Reading a nanobody interface with a Listeria DUF1033 protein

The target is a DUF1033 family protein from Listeria innocua, possibly a single domain of it. The site is mostly loops, with an aromatic stretch flanked by acidic residues, lysines and cysteines. The binder is a nanobody, whose variable loops are called CDR1, CDR2 and CDR3. Every structure and outcome here is computed, and none has been tested at the bench.

Target sequence: MTKWNVYLTKGEYEPWWFFEEWETSIQADFTFSEKEAAFAKYQELAEGLLRNYPNHQTKKDCLLAAWNEEEVEYCEDCEDDIQTFHGLILFFNGEVYQPTSEEKETIFKNVLTFA

Starting nanobody: EVQLLESGGGLVQPGGSLRLSCAASGRSVSSLVMAWFRQAPGKERELVSEIFAYNLTFYADSVKGRFTISRDNSKNTLYLQMNSLKPEDTAVYYCNAVDPKHGRLFEYWGQGTLVTVSS

Computed backbone of the complex, before any changes:
Amino acid sequence: MTKWNVYLTKGEYEPWWFFEEWETSIQADFTFSEKEAAFAKYQELAEGLLRNYPNHQTKKDCLLAAWNEEEVEYCEDCEDDIQTFHGLILFFNGEVYQPTSEEKETIFKNVLTFA
Amino acid sequence: EVQLLESGGGLVQPGGSLRLSCAASGRSVSSLVMAWFRQAPGKERELVSEIFAYNLTFYADSVKGRFTISRDNSKNTLYLQMNSLKPEDTAVYYCNAVDPKHGRLFEYWGQGTLVTVSS
């Protein structure tokens, strides 16, 4: 069975770390059976993050972090403010999707930076 | 407290292979983001490979296709399989682990294991 998930996350880390219990940071899970629908949703959400947040970083594959330096939460144990990150993740059948070279140059070119 | 101990280094001829091991204690390797770094004499320490969850791995361009990072949760051990070794791979190889705490990242390092690639 084919399953695509587009996750929006909000938490203390960029979305690519996947530390234990990272799923608690998921704010929205858009599930599709069709690749094209998942890609369209991903692009829509990525464009929104790029428009609404001044800071962005991408990591290999379809992983995007966005943040505003002013959006922090106080951590009493740390006695310091912790940066809030908004993340965007694309999964295919339970794993991080790895775009083809063509997809990187066409579909994702304007929203992701590949290293 | 996480402790990391590397082993498997040695002298090997160009074109040869070695497998490095990094035994971890204090935390499960499945709870950590782990990496291999290397440092040649007179150079800065450089990232060789990283392993995250969900089949997410990264390799430096200089080692892609020759090196493979993996881990074995039952032995709590990280591995680096190094094939087609070249003299420029000569370095001390270090195991690295990153452990999250409240929006912060704590790094742990092993002592290093020497790999020498020479005829």
């Amino acid at each position: 069975m084919t399953k695509w998930n587009v996750y929006l996350t909000k938490g203390e880390y960029e979305p690519w770390w996947f530390f234990e219990e990272w799923e608690t940071s998921i704010q929205a899970d858009f599930t599709f059976s069709e690749k094209e629908a998942a890609f369209a949703k991903y692009q829509e959400l990525a464009e929104g993050l790029l428009r609404n947040y001044p800071n962005h970083q991408t990591k290999k594959d379809c992983l995007l972090a966005a943040w505003n330096e002013e959006e922090v939460e106080y951590c009493e144990d740390c006695e310091d403010d912790i940066q809030t990150f908004h993340g965007l993740i694309l999964f295919f059948n339970g794993e991080v999707y790895q775009p083809t070279s063509e997809e990187k140059e066409t579909i994702f070119k304007n929203v992701l930076t590949f290293a | 407290e996480v402790q990391l101990l590397e082993s498997g280094g040695g002298l090997v001829q160009p074109g040869g292979s070695l497998r490095l091991s990094c035994a971890a204690s204090g935390r499960s390797v499945s709870s950590l983001v782990m990496a291999w770094f290397r440092q040649a004499p007179g150079k800065e320490r450089e990232l060789v490979s990283e392993i995250f969850a969900y089949n997410l791995t990264f390799y430096a361009d200089s080692v892609k296709g020759r090196f493979t990072i993996s881990r074995d949760n039952s032995k709590n051990t990280l591995y680096l399989q190094m094939n087609s070794l070249k003299p420029e791979d000569t370095a001390v190889y270090y195991c690295n682990a990153v452990d999250p705490k409240h929006g912060r990242l704590f790094e742990y390092w092993g002592q290093g294991t020497l790999v020498t690639v020479s005829s």

Residues are numbered sequentially along each chain, not by an antibody scheme. At the start, V33 in CDR1 rests on target W17 and F19. CDR2 (the positions in the 50s) covers target W16 to F18 and reaches K59, K60 and E95, while CDR3 (around position 100) lies along target E12, Y13, F19 and C75 to D80. Mutations are always in the binder. Each variant is built on and compared with the reference, the best design so far, which is initially the starting nanobody.

The first variant combines F52N, F58L and G103K. In the reference, F52 lies against target W16 and W17, F58 touches target K60, and the backbone of G103 hydrogen-bonds to target E12 and Y13. The variant is predicted to bind much more weakly. It has no reliable placement on the target, so its contacts cannot be read, and no single mutation can be blamed.

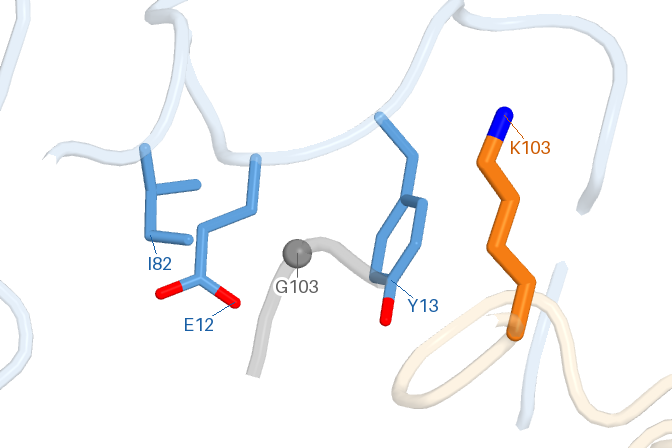
G103K near target E12, Y13 and I82, with the variant overlaid on the reference pose, the old side chain gray, the new one orange and target residues blue. The close-ups each come from a single predicted structure, whose polar contacts are dashed; a bond that most other predictions lack is treated as absent in the text.

F52W and G103S enlarge the ring beside target W16 and W17 and add a small side chain where the backbone meets target E12 and Y13. The predicted effect is negative. The docking becomes uncertain, and crowding at either position could be responsible.

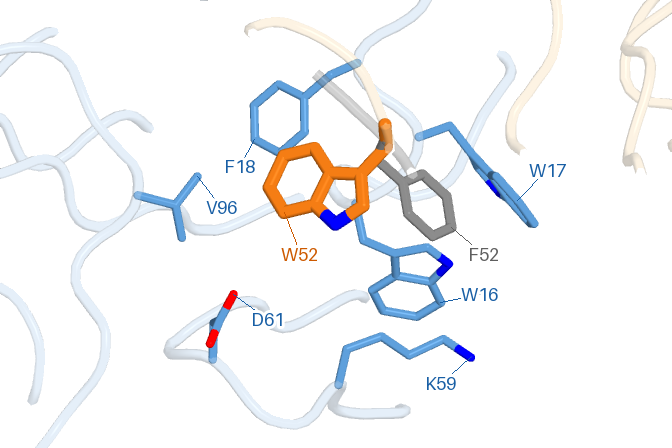
F52W among target W16, W17, F18 and K59.

G103N, on its own, replaces that same glycine beside target E12 and Y13. It is predicted to be harmful, and no dependable pose emerges. Glycine allows close approaches and backbone angles that other residues resist, and the loop may need that freedom here.

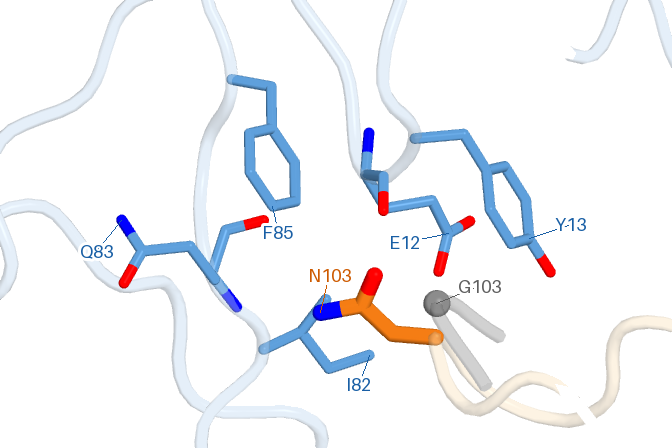
G103N near target E12, Y13 and I82.

A53L, H102R and G103R come together. A53 only grazes target F18, H102 sits against target C75, D77 and C78, and G103 makes its backbone bonds to target E12 and Y13. Predicted binding is weaker, with an unresolved pose. Arginines might seem suited to so acidic a patch, but any attraction appears insufficient to offset the combined changes.

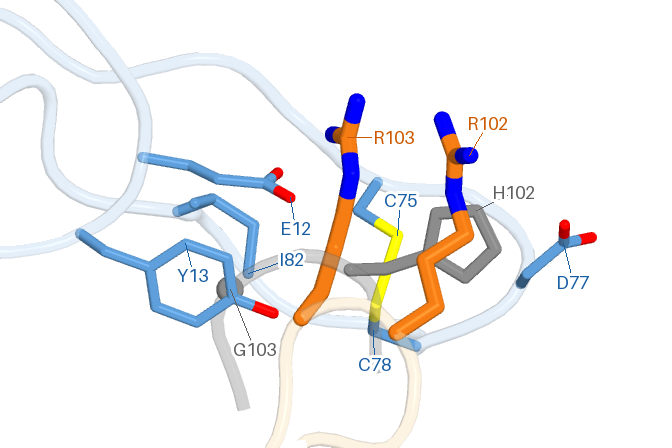
G103R and H102R near target E12, Y13, C75, D77 and C78.

The next variant carries T57N, P100I and R104Y. T57 has no stable partner, P100 rests on target Y13 and F19, and R104 makes a backbone hydrogen bond to target Y13 and a salt bridge to target D80. The set is predicted to be harmful, and the binder's position is left in doubt. Losing the charge pair or the proline's rigidity could each contribute.

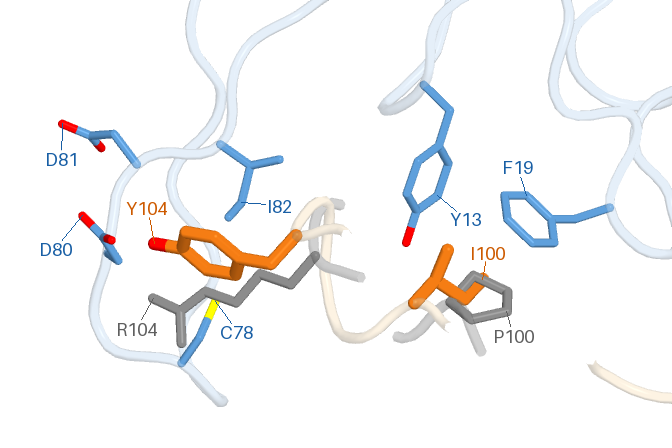
R104Y and P100I near target Y13, F19 and D80.

F58W, V98P and R104I alter the ring against target K60, a valine that brushes target W17 and F19, and the arginine paired with target D80. The predicted effect is strongly negative, and no trustworthy complex forms. Isoleucine cannot make the salt bridge, and a proline may distort the base of CDR3, but these effects are not separated.

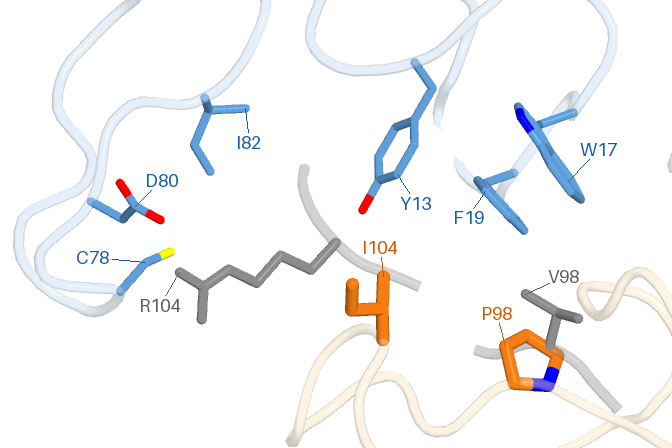
R104I and V98P, overlaid on the reference pose, near target Y13, W17, F19 and D80.

L56I is paired with H102Y. L56 lightly touches target W16, F18, D61 and L63, while H102 lies on target C75, D77 and C78. This variant is predicted to bind far more weakly and cannot be placed with confidence. Tyrosine may be too large for the histidine's niche, though the isoleucine could also matter.

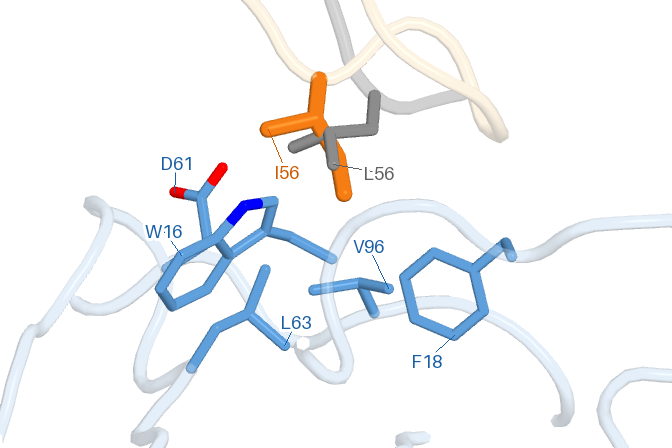
L56I near target W16, F18, D61 and L63.

R104I now appears alone, replacing the arginine that pairs with target D80. The prediction is weaker binding, again without a settled pose. With the mutation isolated, the lost salt bridge is a likely cause, although a branched side chain could also disturb the backbone bond to target Y13.

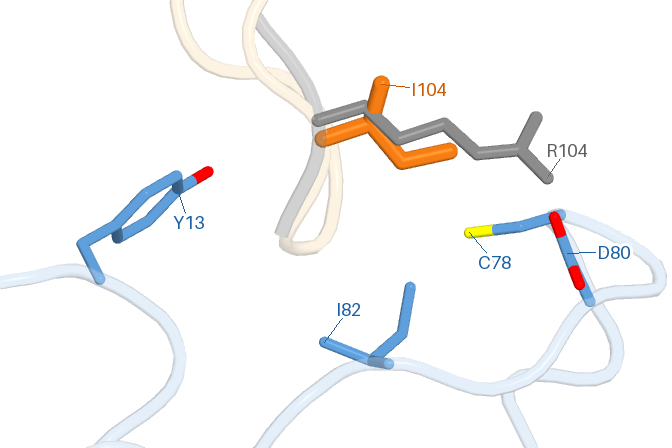
R104I near target Y13, C78, D80 and I82.

L56V shortens the leucine that skims target W16, F18, D61 and L63. It is predicted to be harmless but no improvement, so the reference stays. The valine settles against target V96. This tolerance suggests, without proving it, that H102Y is the more costly partner of L56I.

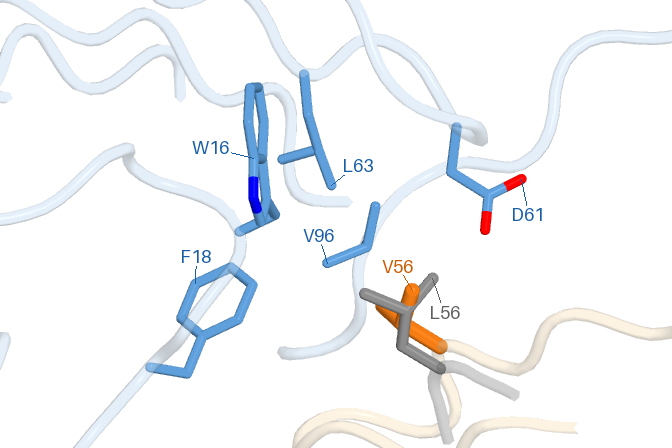
L56V near target F18, D61, L63 and V96.

E50D and F58Y shorten the acid that forms a salt bridge with target K59 and add a hydroxyl to the ring against target K60. The variant is predicted to bind more tightly and becomes the reference, so both mutations carry forward. Yet D50 has no steady partner, Y58 only brushes target K60, and binder N55 loses its contacts with target E95. The contacts do not explain the gain.

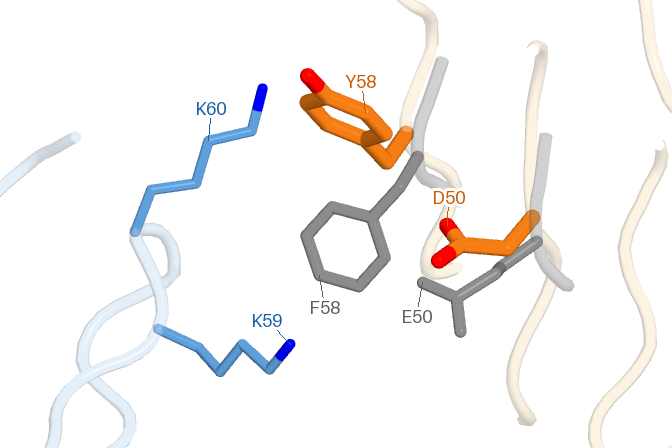
F58Y and E50D beside target K59 and K60.

L105P replaces a CDR3 leucine nestled against target Y13, W17 and F19. It is predicted to be harmful, leaving the docking uncertain. Proline restricts the backbone, which may be hard to accommodate in this reference's arrangement.

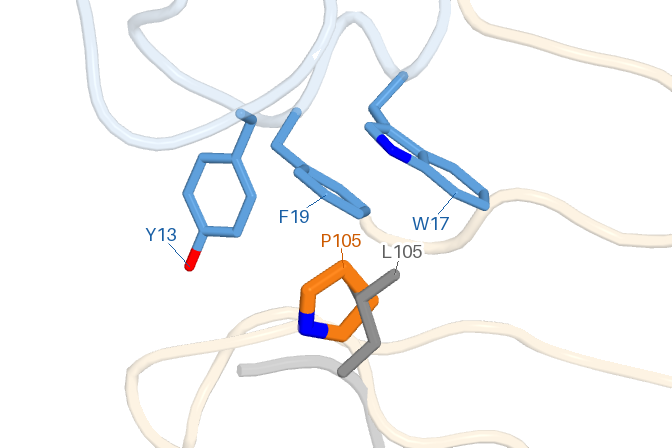
L105P near target Y13, W17 and F19.

G103F puts a large ring on the residue whose backbone bonds to target E12 and Y13. Its predicted effect is negative. The phenylalanine rests on target E12, but both backbone bonds disappear, as does one from binder K101 to target Y13. A side chain here probably holds the loop away from its partners, which would also fit G103N.

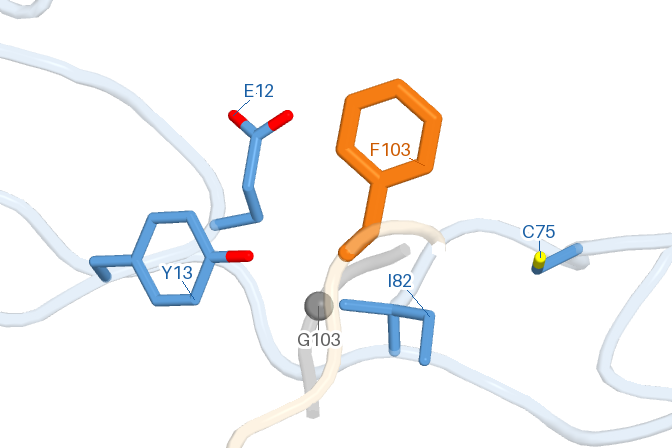
G103F near target E12, Y13, C75 and I82.

Y54I removes a tyrosine that starts out against target F18, W22 and F91, with hydrogen bonds to target W22 and E23. Predicted binding is about the same, and the reference is kept. Isoleucine retains only the target F18 contact, while binder F52 picks up target K60. The tyrosine's many contacts seem to be worth less than they look.

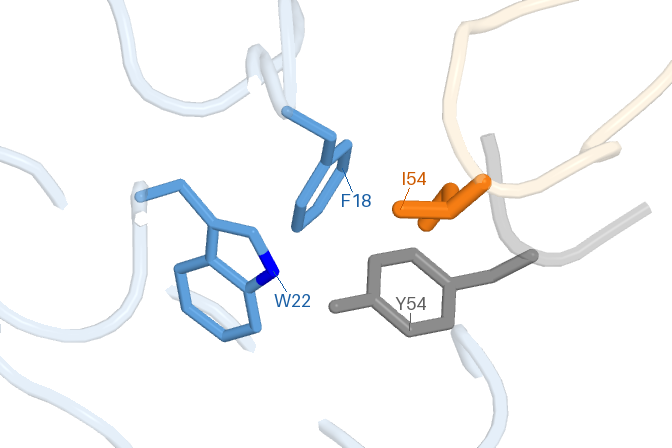
Y54I near target F18 and W22, with the old binder overlaid on the new pose.

Y54R swaps the same tyrosine, beside target F18, W22 and F91, for a long, charged side chain. The variant is predicted to bind much more weakly, and no credible pose is found. Arginine may fit poorly among these rings while the rest of CDR2 is unchanged.

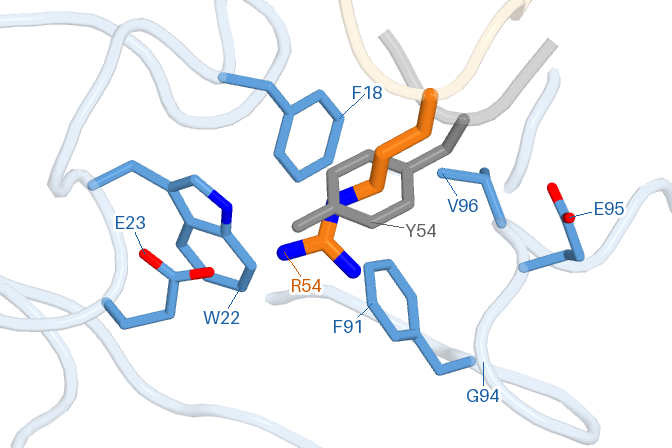
Y54R, overlaid on the reference pose, near target F18, W22, E23 and F91.

F52Y, Y54G and L105I change three residues on the aromatic stretch: F52 by target W16 and W17, Y54 by target F18 and W22, and L105 by target Y13, W17 and F19. The predicted effect is neutral, and none is kept. Y52 contacts target W17, F18 and K60, hydrogen-bonding to the lysine. G54 has no lasting contact, and I105 keeps the leucine's partners. Binder V33 leaves target W17, but A53, L56 and Y58 gain target E20, F91 and Q98 respectively, so gains and losses may cancel.

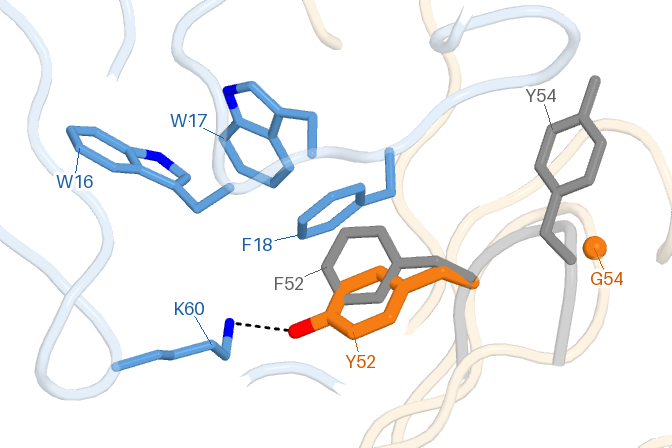
F52Y and Y54G near target W16, W17, F18 and K60, with the old binder overlaid on the new pose.

D99E lengthens a CDR3 acid that makes no steady contact with the target. It is predicted to be helpful and joins the reference. E99 has no partner either, but binder F52 gains target K60 and binder Y54 gains target V96. The effect is presumably indirect, perhaps through the shape of the loop.

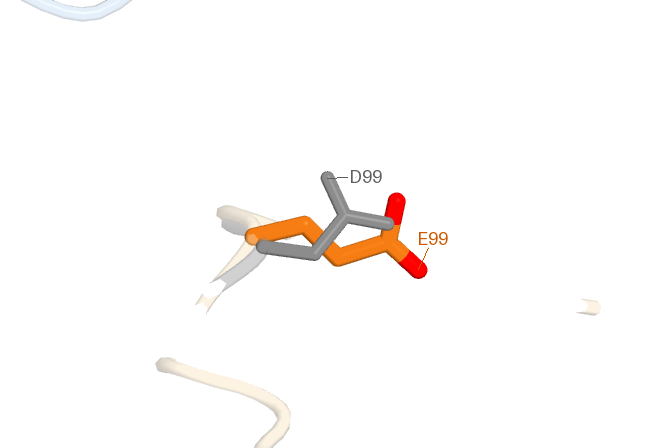
D99E, with no target residue close enough to be drawn.

F52N, Y54K and L105P are made together. In the reference, F52 touches target W16, W17 and K60. Y54 lies against target F18, W22, F91 and V96 and hydrogen-bonds to W22, while L105 meets target Y13, W17 and F19. The variant is predicted to bind far more tightly and becomes the reference.

The pose shifts. N52 rests on target F18 and hydrogen-bonds to its backbone, K54 has no stable partner, and P105 keeps the leucine's contacts. Binder A53 reaches target E20, and binder Y58 lies against target K60 and hydrogen-bonds to target D61. In exchange, binder V33, L56 and G103 lose target W17, V96 and Y13 respectively. No one mutation can take the credit. L105P alone was predicted to be harmful, as was an earlier set containing F52N, so context evidently matters. The shift may suit the proline and spare the lysine the difficulty that arginine seemed to meet at position 54.

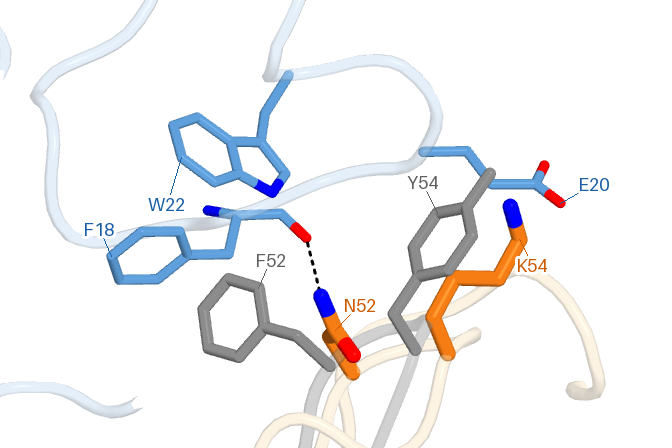
Y54K and F52N near target F18, E20 and W22, with the old binder overlaid on the new pose.

D50G, Y58L and P105E follow. By now D50 forms a salt bridge with target K60, Y58 lies on target K60, V96 and Q98 and hydrogen-bonds to target D61, and P105 sits on target Y13, W17 and F19. The set is predicted to be very harmful. The binder adopts a different pose, in which G50 just grazes target F19, L58 moves onto target W17, F18 and F19, and E105 finds no partner. Giving up the contacts around target K60 while offering an acid to an aromatic patch probably undermines the previous fit.

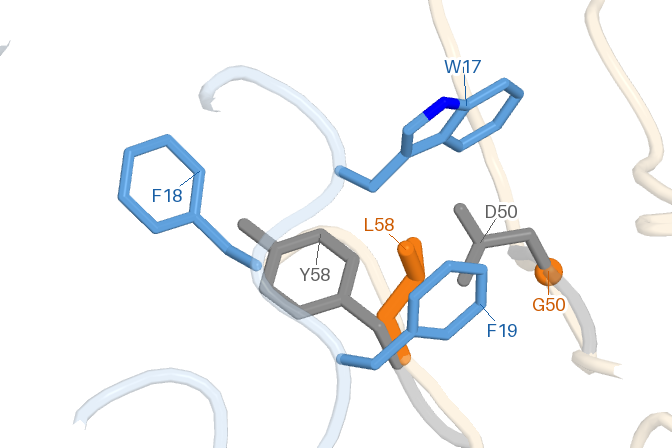
Y58L and D50G near target W17, F18 and F19, with the old binder overlaid on the new pose.

The best design overall carries E50D, F52N, Y54K, F58Y, D99E and L105P. It is predicted to bind far more tightly than the start, with a confidently modelled interface.

Final nanobody: EVQLLESGGGLVQPGGSLRLSCAASGRSVSSLVMAWFRQAPGKERELVSDINAKNLTYYADSVKGRFTISRDNSKNTLYLQMNSLKPEDTAVYYCNAVEPKHGRPFEYWGQGTLVTVSS

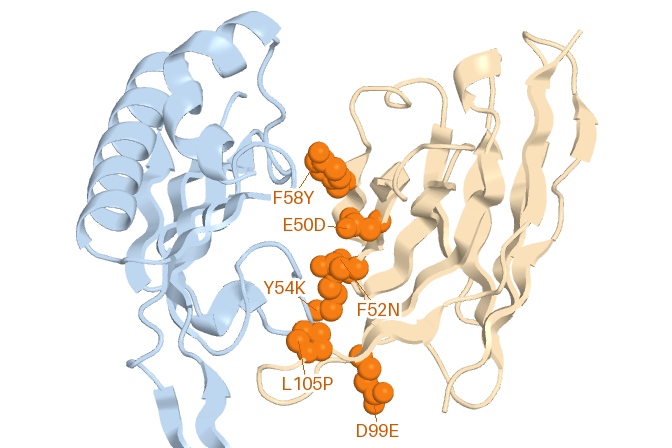
The whole final complex, with the target pale blue, the binder pale orange and side chains that differ from the start as orange spheres.

The predictions favor a binder that covers target Y13, W17 and F19 with compact nonpolar side chains, here V33, V98, P100 and P105. They favor glycine at binder position 103, whose backbone bonds to target E12, and arginine at 104, opposite target D80. Histidine at 102 fits against target C75, C78 and I82 and hydrogen-bonds to E12, though it was never changed alone. Glutamate is preferred to aspartate at 99 despite making no direct contact.

In CDR2, the favored combination has a small polar residue at 52 to bond with the backbone of target F18, aspartate at 50 for target K60, and tyrosine at 58 for target K60, D61, V96 and Q98. Position 54 need not be aromatic, and 56 accepted valine in the starting design. The framework also contributes: binder L47 touches target K60, binder K64 bonds to target Q98, and binder D61 pairs with target K104, although it sits near the like charge of target D61.

The predictions argue against adding a side chain at 103, removing the charge at 104, or placing arginine at 54 in the earlier pose. They also disfavor stripping the side chains around target K60 while putting an acid at 105. Proline at 105 is favored only in the combination that includes N52 and K54, so those mutations are best carried together.